# Design review: a minibinder against 50S ribosomal protein L13

Target, 50S ribosomal protein L13: MANEVKEEKFVVIDGTDLIMGRLGSTIAKRLLMGESFKIVNCKDVVILGRKSFLVQRYKNKISNKVTKQGPYYSRSPSDIVKRAFRNMLPYKNERGAAAFRRLKCYNSTPSTLISADKETLEKATLNNDEVFYFTRIGELSKALGYVKE

Starting binder: SIEEELKKYLSSPNPIEASDINTFVMDAIAIEDDDDDDSEEIFNVSQKLDEYLEQGDKEKFEDAVASFMIRYFSEEEIIEMLRGFKEVRSLQ

Backbone model:
């Protein structure tokens, strides 16, 4: 194992069917304690709420900012999830900023992580036996104008 | 008032669990694009809400979540979240 001097130890989490707010609050605590995370399949993370409500809410937040690029908004699922964690960390101080840097988010699963053991977060898992309105981050991203390759 | 309606809903018997209310609020926080330096306060509130639920301290949870929602969400947003709660409630 002489080859892994450059990277910190990290935990891989499959975001599929995890509720973003639960995932965020759980992982934020562990990030501040020094753990590093890679969250895969961010397109399959879920948010509670109707799609129309969430799309409008997100568009309202974006319209309150000056865009520096192009005439339409494009935001990937990994960016949406990563920004959500920023909102749930004390990002303005150095400890929180360092915790945020220990987080990496991916739209899908990079080839190097397909075989990695992935941690399950039962507290964040969407229970299909309960009826909730929910929207996947991939759906939200598309509605906000993100074009997937 | 929306504050009265929110507190009434949180303190009454309802068809969704306190943990589902917490999840709904955490999702709303997670999608917000924070333009100011409140990130430490938001983090502290999110951790306290989870702590109160783990301890079974329903009164502290209800007080904390109501105060947080009133502070961080517009009246329109709170109305939409309450509508969401009621829609889940009607299915259970």
């Amino acid at each position: 194992m002489a080859n892994e001097v450059k990277e910190e130890k990290f935990v891989v989490i499959d975001g599929t069917d995890l509720i973003m707010g639960r995932l965020g609050s759980t992982i934020a605590k562990r990030l501040l304690m020094g753990e590093s995370f890679k969250i895969v399949n961010c397109k399959d993370v879920v948010i509670l709420g109707r799609k129309s409500f969430l799309v409008q809410r997100y568009k309202n937040k974006i319209s309150n900012k000056v865009t520096k690029q192009g005439p339409y908004y494009s935001r990937s699922p990994s960016d949406i999830v990563k920004r959500a964690f920023r909102n749930m960390l004390p990002y303005k101080n150095e400890r929180g900023a360092a915790a945020f840097r220990r987080l990496k988010c991916y739209n899908s699963t990079p080839s190097t992580l397909i075989s990695a053991d992935k941690e399950t977060l039962e507290k964040a898992t969407l229970n299909n036996d309960e009826v909730f309105y929910f929207t996947r981050i991939g759906e939200l991203s598309k509605a906000l104008g993100y074009v997937k390759e | 008032s929306i504050e009265e309606e929110l507190k009434k809903y949180l303190s009454s018997p309802n068809p969704i669990e306190a943990s589902d209310i917490n999840t709904f609020v955490m999702d709303a926080i997670a999608i917000e694009d924070d333009d100011d330096d409140d990130s430490e306060e938001i983090f502290n509130v999110s951790q306290k809400l989870d702590e109160y639920l783990e301890q079974g301290d329903k009164e502290k949870f209800e007080d904390a979540v109501a105060s947080f929602m009133i502070r961080y969400f517009s009246e329109e947003e709170i109305i939409e979240m309450l509508r969401g709660f009621k829609e889940v409630r009607s299915l259970q």

Every structure and binding effect here was computed rather than measured, and is at best a reasonable guess.

## Step 1: E80T

In a word, the prediction for E80T was worse. In binder helix 5, E80 had rested against target F53, and with threonine the binder could not be placed reliably. The shorter, branched side chain may have reached the ring less well or suited the helix less. The starting design remained the incumbent.

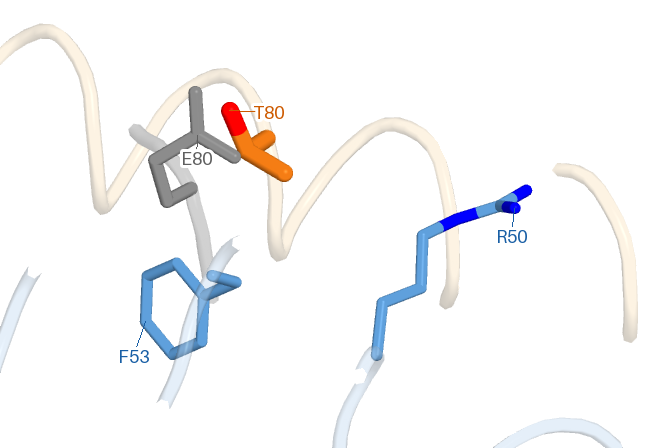
E80T beside target R50 and F53, with the old side chain in gray, the new one in orange and target residues in blue. Each close-up shows one of several predicted models, with close polar atoms joined by dashes; the text goes by what most predictions agree on, which may be fewer bonds.

## Step 2: N22Q/I31K

What N22Q/I31K did to predicted binding was weaken it. In binder helix 2, N22 had only grazed target R22, while I31 had leaned on target Y58. The variant had no trustworthy pose. A charge at a hydrophobic contact seemed the likelier cause, though neither swap was tested alone.

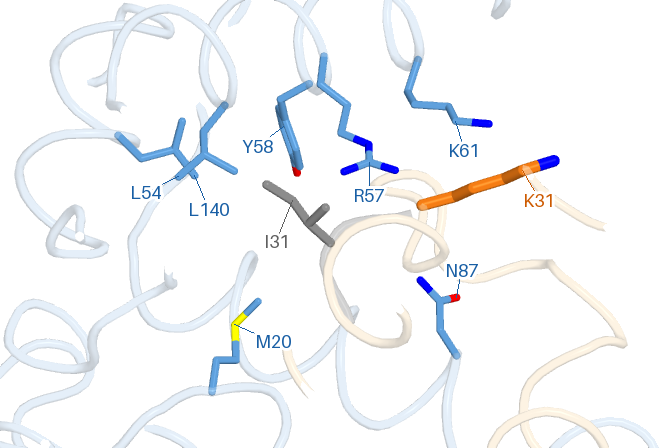
I31K laid onto the incumbent's pose, near target M20, L54, Y58 and L140.

## Step 3: S19K

Here is what S19K did to this binder: it left predicted affinity about the same. In helix 2, S19 had brushed target R22, and the lysine brushed target E130 instead. Trading one marginal contact for another apparently mattered little, and the swap was not kept.

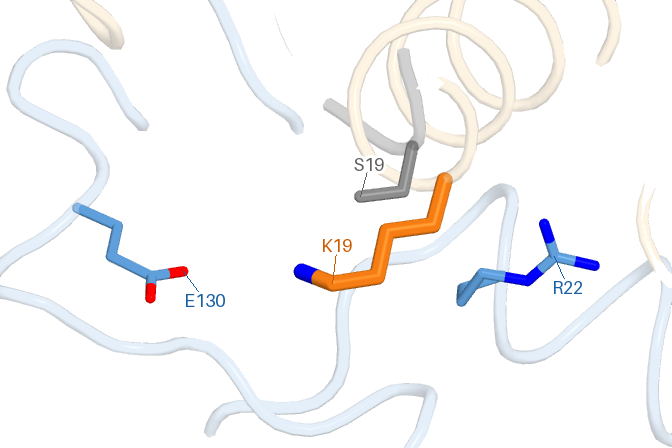
S19K with target R22 and E130.

## Step 4: D33N/G84E

The one-word forecast for D33N/G84E was better, and it became the incumbent. Binder loop residue D33 had touched target K65 and formed salt bridges with target R83 and R86. The asparagine instead lay against target N87, with a backbone hydrogen bond to it. In helix 5, G84 had lacked a steady partner, whereas glutamate paired with target R50 and may also have steadied the helix. Binder I16 and F24 gained contact with target F132. Either swap could have driven the gain.

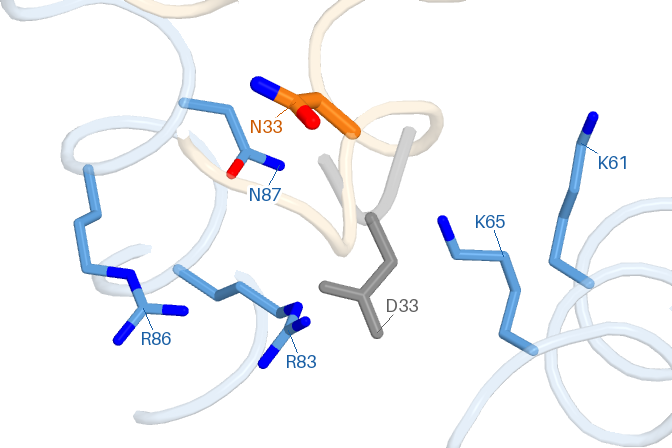
D33N among target K65, R83, R86 and N87.

## Step 5: D20N/F85Q

What D20N/F85Q did to modelled binding was weaken it sharply. In helix 2, D20N removed a negative charge close to target E130, but also a contact with target F132. In helix 5, F85 had met the same ring, and glutamine found no lasting partner. Binder I16 and F24 came away from it too. Losing this cluster probably outweighed any relief of repulsion.

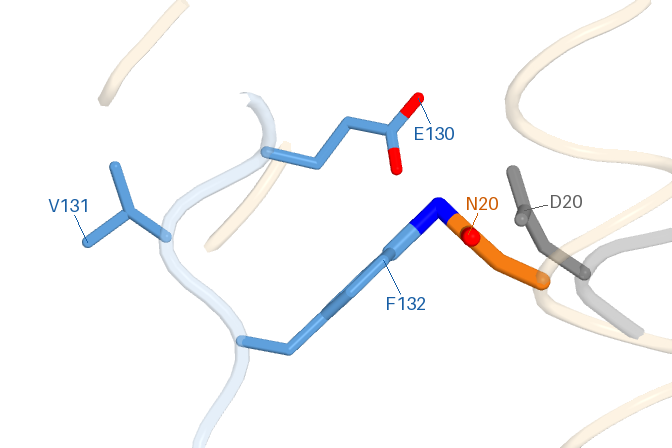
D20N beside target E130, V131 and F132.

## Step 6: D35F/I42E

D35F/I42E lowered this binder's predicted affinity greatly. Binder D35, in a loop, and I42, in helix 3, had only skimmed target K65 and N87 respectively, and the variant gave no dependable pose. Such light contacts did not explain so large a loss.

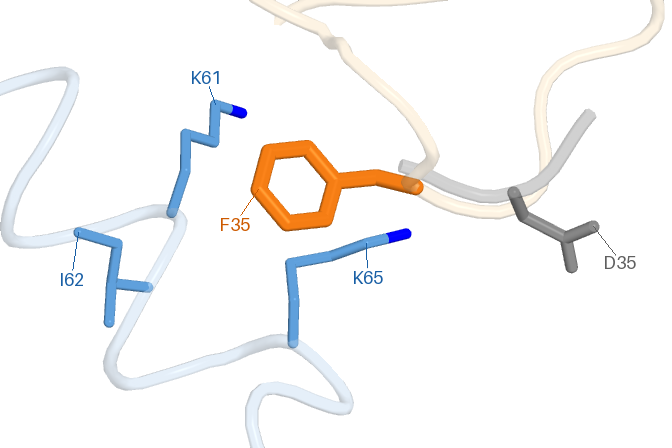
D35F laid onto the incumbent's pose, near target K61, I62 and K65.

## Step 7: T23D/A28L

Summed up in a word, T23D/A28L was predicted to be better, and both helix 2 swaps were carried forward. Binder T23 had sat against target I19, R22 and L48. Aspartate stayed on the arginine and leucine and added a salt bridge to the former. Binder A28 had made a backbone hydrogen bond to target R57, while the larger leucine reached target F53. Charge pairing and hydrophobic burial were both plausible contributors, and this step did not separate them.

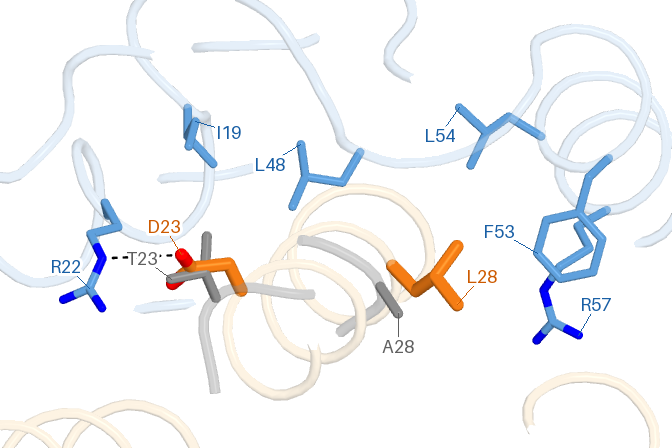
T23D and A28L with target I19, R22, L48, F53 and R57.

## Step 8: A30D/S39L

What A30D/S39L did to computed binding was weaken it severely. In helix 2, A30 had nestled against target A84 and M88. In helix 3, S39 had hydrogen-bonded to the backbone of target R86 and N87. No reliable pose emerged, but aspartate presumably brought charge into a snug nonpolar spot, and leucine had no hydroxyl to offer. Either could have done the damage.

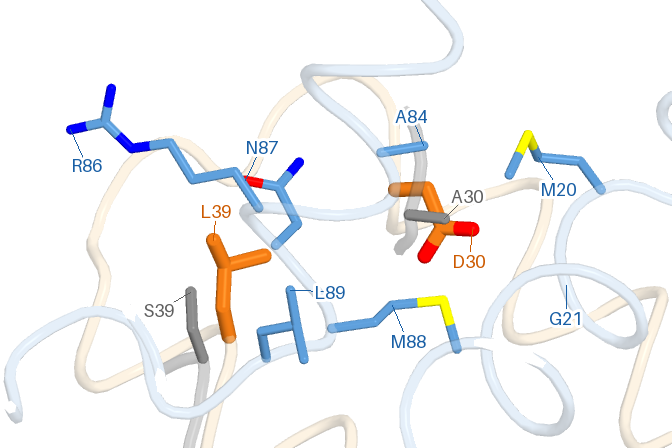
A30D and S39L laid onto the incumbent's pose, near target A84, R86, N87 and M88.

## Step 9: I42T

Here is what I42T did: it lowered expected affinity. In helix 3, I42 had by now settled on target M88, whereas threonine merely grazed target N87. Nearby, binder S39 lost its bonds to the backbone of target R86 and N87. The smaller, more polar side chain probably covered the methionine less well.

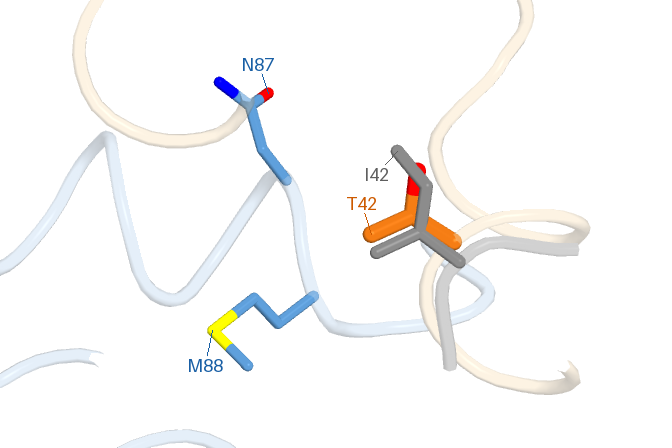
I42T beside target N87 and M88.

## Step 10: Q47W

In brief, the prediction for Q47W was far worse. In helix 3, Q47 had hydrogen-bonded to the backbone of target S25 and lain against target K29. Tryptophan kept only the lysine contact. Binder D50 also lost its bond to target S25, and binder E54 its salt bridge to target K123, suggesting that the bulky ring unsettled this whole polar stretch.

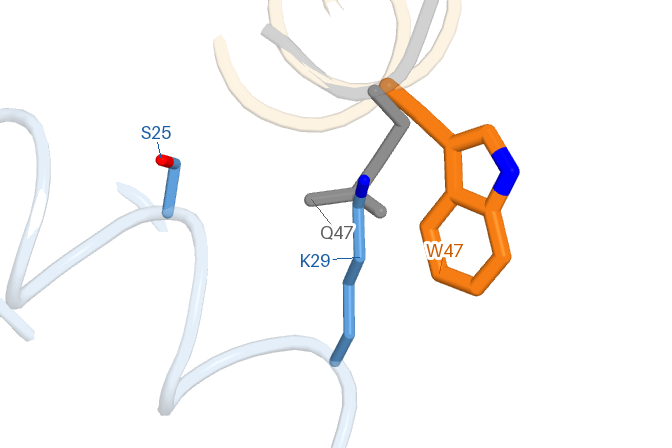
Q47W with target S25 and K29.

## Step 11: F24W

What F24W did to predicted binding was weaken it drastically. From helix 2, F24 had touched target L48, G49, F53 and F132, but tryptophan held only target L48. The site appeared to fit a phenyl ring closely and to accommodate the larger indole poorly.

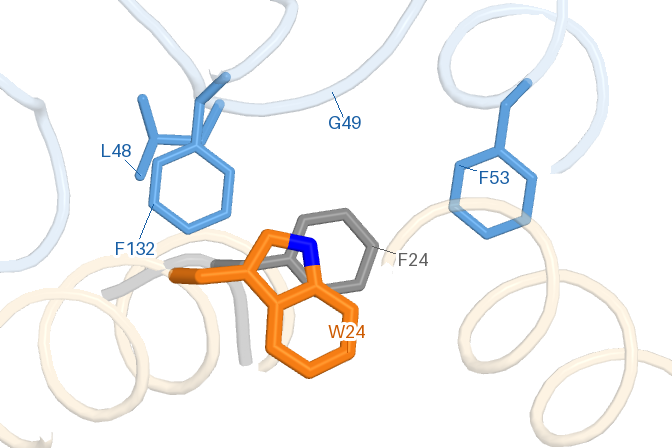
F24W among target L48, G49, F53 and F132.

## Step 12: D36P

D36P raised this binder's modelled affinity and joined the incumbent. At the start of helix 3, D36 had formed a salt bridge with target R86 and touched target K92. Proline lay against target Y91, as binder S39 now did, and binder I31 and N33 gained backbone hydrogen bonds to target R83. Proline suits both a helix's first turn and an aromatic neighbour, which may have outweighed the loss of the salt bridge and of binder S39's bonds to target R86 and N87.

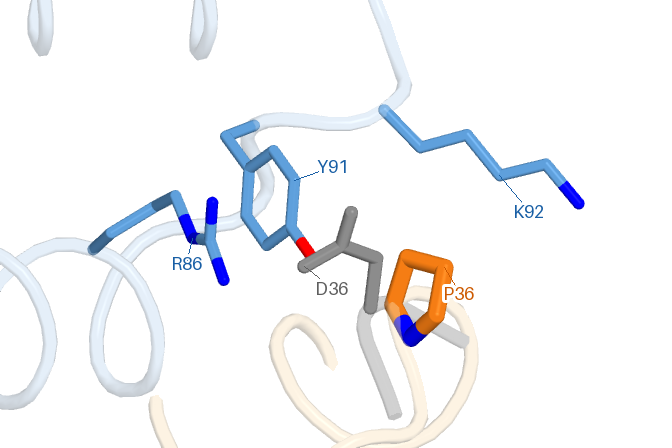
D36P beside target R86, Y91 and K92.

## Step 13: E87L

The computed verdict on E87L, in a word, was worse. Binder loop residue E87 had formed a salt bridge with target R50. Leucine still touched that arginine and added target Y133, but could not pair with the charge. Binder I16 and F24 also slipped off target F132, so the cost may have been partly indirect.

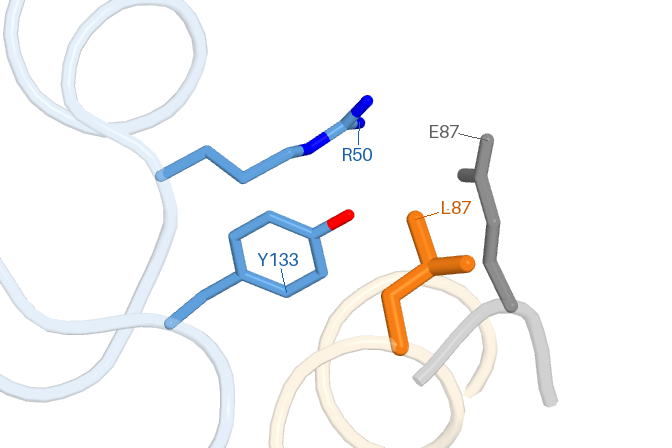
E87L with target R50 and Y133.

## Step 14: S39N/E87L

What S39N/E87L did to expected binding was weaken it greatly. In helix 3, S39 had sat against target N87 and Y91. Asparagine gave up the tyrosine and bonded to the backbone of target R86. Binder L87 touched target Y133 and again lacked the salt bridge. Since E87L alone had cost less, S39N probably added harm despite its new hydrogen bond.

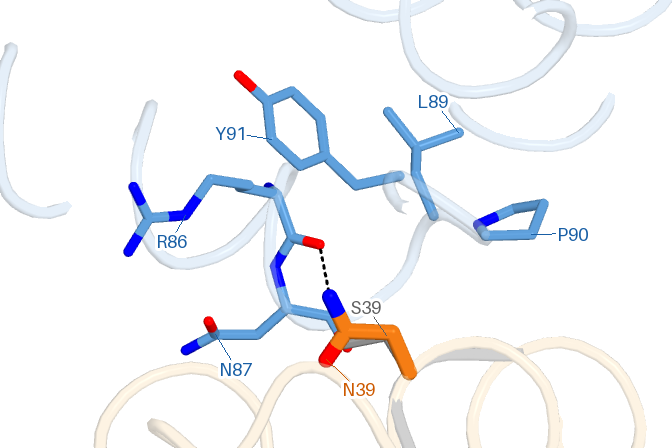
S39N near target R86, N87, L89 and Y91.

## Step 15: A30Q

Here is what A30Q did to the binder: it reduced predicted affinity. In helix 2, glutamine retained alanine's contacts with target A84, N87 and M88 and added a hydrogen bond to the backbone of target G21. However, binder N33 lost its backbone bond to target R83, and binder S39 left target N87. The longer side chain may have crowded the site and shifted its neighbours.

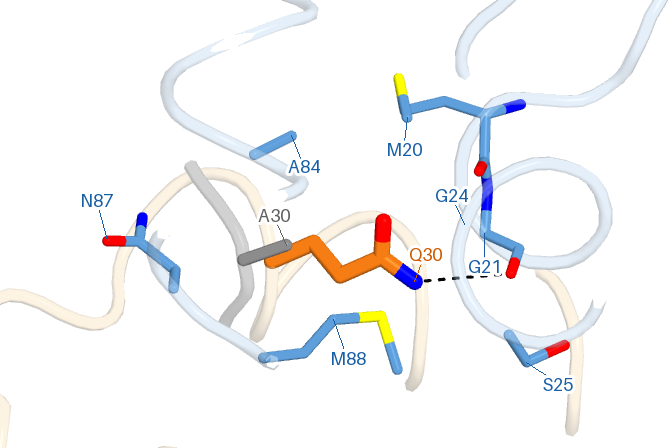
A30Q among target G21, A84, N87 and M88.

## Step 16: I31L/E32I

In a word, I31L/E32I was predicted to be neutral, so the incumbent stayed. In helix 2, leucine kept I31's contacts with target I47 and Y58, exchanging target M20 and a backbone bond to target R83 for target L54 and L140. Replacing binder E32 with isoleucine preserved contact with target K61 and added target Y58, but removed the salt bridge to target R57. Gains and losses seemed to cancel.

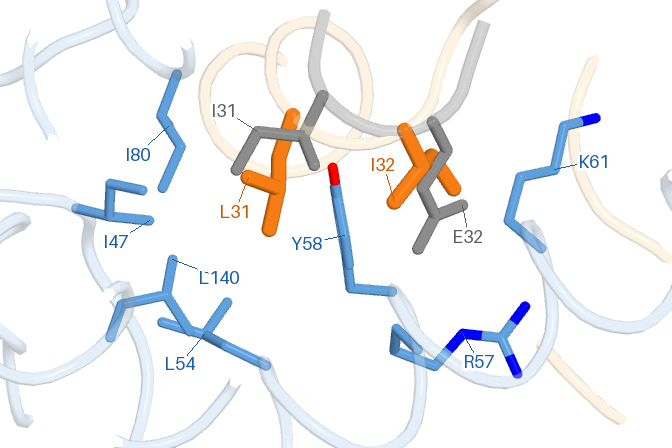
I31L and E32I with target I47, L54, R57, Y58, K61 and L140.

## Step 17: I31L

What I31L alone did to predicted binding was strengthen it, and it was kept. Like isoleucine, leucine touched target M20 and Y58 and made the backbone bond to target R83, though it let go of target I47. Far away, binder R89 gained a hydrogen bond to the backbone of target E130. The local contacts did not explain the gain, but the comparison suggested that E32I had cancelled a benefit in the previous step.

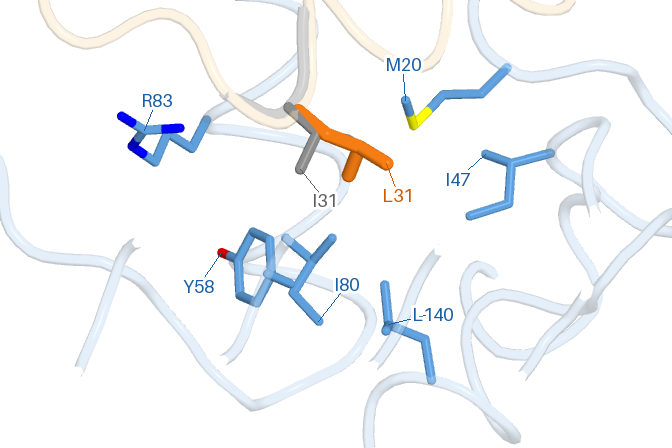
I31L among target M20, I47, Y58 and R83.

## The final design

The best design carried T23D/A28L/I31L/D33N/D36P/G84E. It was predicted to bind far better than the start, with a confidently modelled interface.

Final sequence: SIEEELKKYLSSPNPIEASDINDFVMDLIALENDDPDDSEEIFNVSQKLDEYLEQGDKEKFEDAVASFMIRYFSEEEIIEMLREFKEVRSLQ

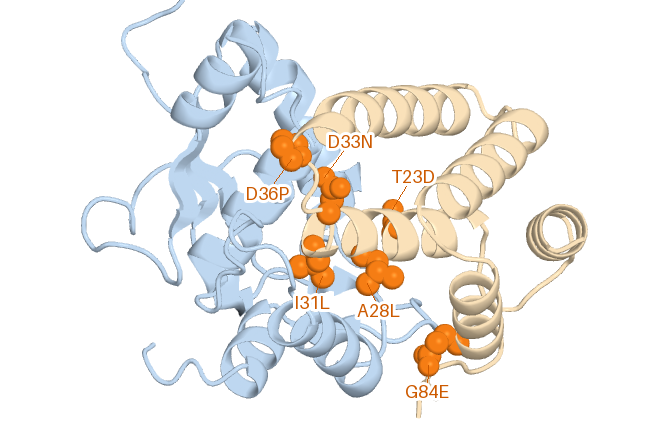
The final complex, with the target in pale blue, the binder in pale orange and side chains changed from the start as orange spheres.

## What this target wants from a binder

The predictions favored closely sized nonpolar side chains along binder helix 2: phenylalanine at 24 between target L48, F53 and F132, alanine at 30 against target A84 and M88, and leucine at 31 against target M20 and Y58. Elsewhere they favored proline at binder position 36 beside target Y91 and isoleucine at 42 on target M88. Binder L28 on target F53, F85 on target F132 and N33 on target N87 had support only from paired swaps. Binder F43, on the patch around target L32 and M88, and binder D27, bonded to the backbone of target G21 and L48, were never varied.

Around this core, the predictions favored acidic residues facing target arginines: binder D23 with target R22, binder E32 with target R57, and binder E84 and E87 with target R50. Of these positions, only 87 was changed alone. They also favored keeping binder Q47 at target S25, binder E80 over target F53 and a small serine at binder position 39.

The predictions disfavored extra bulk at binder positions 24, 30 and 47, and probably charge at 30 or 31. Variants that pulled binder I16 and F24 off target F132 consistently fared worse. A new hydrogen bond was no guarantee of better predicted binding when neighbouring contacts were lost along the way.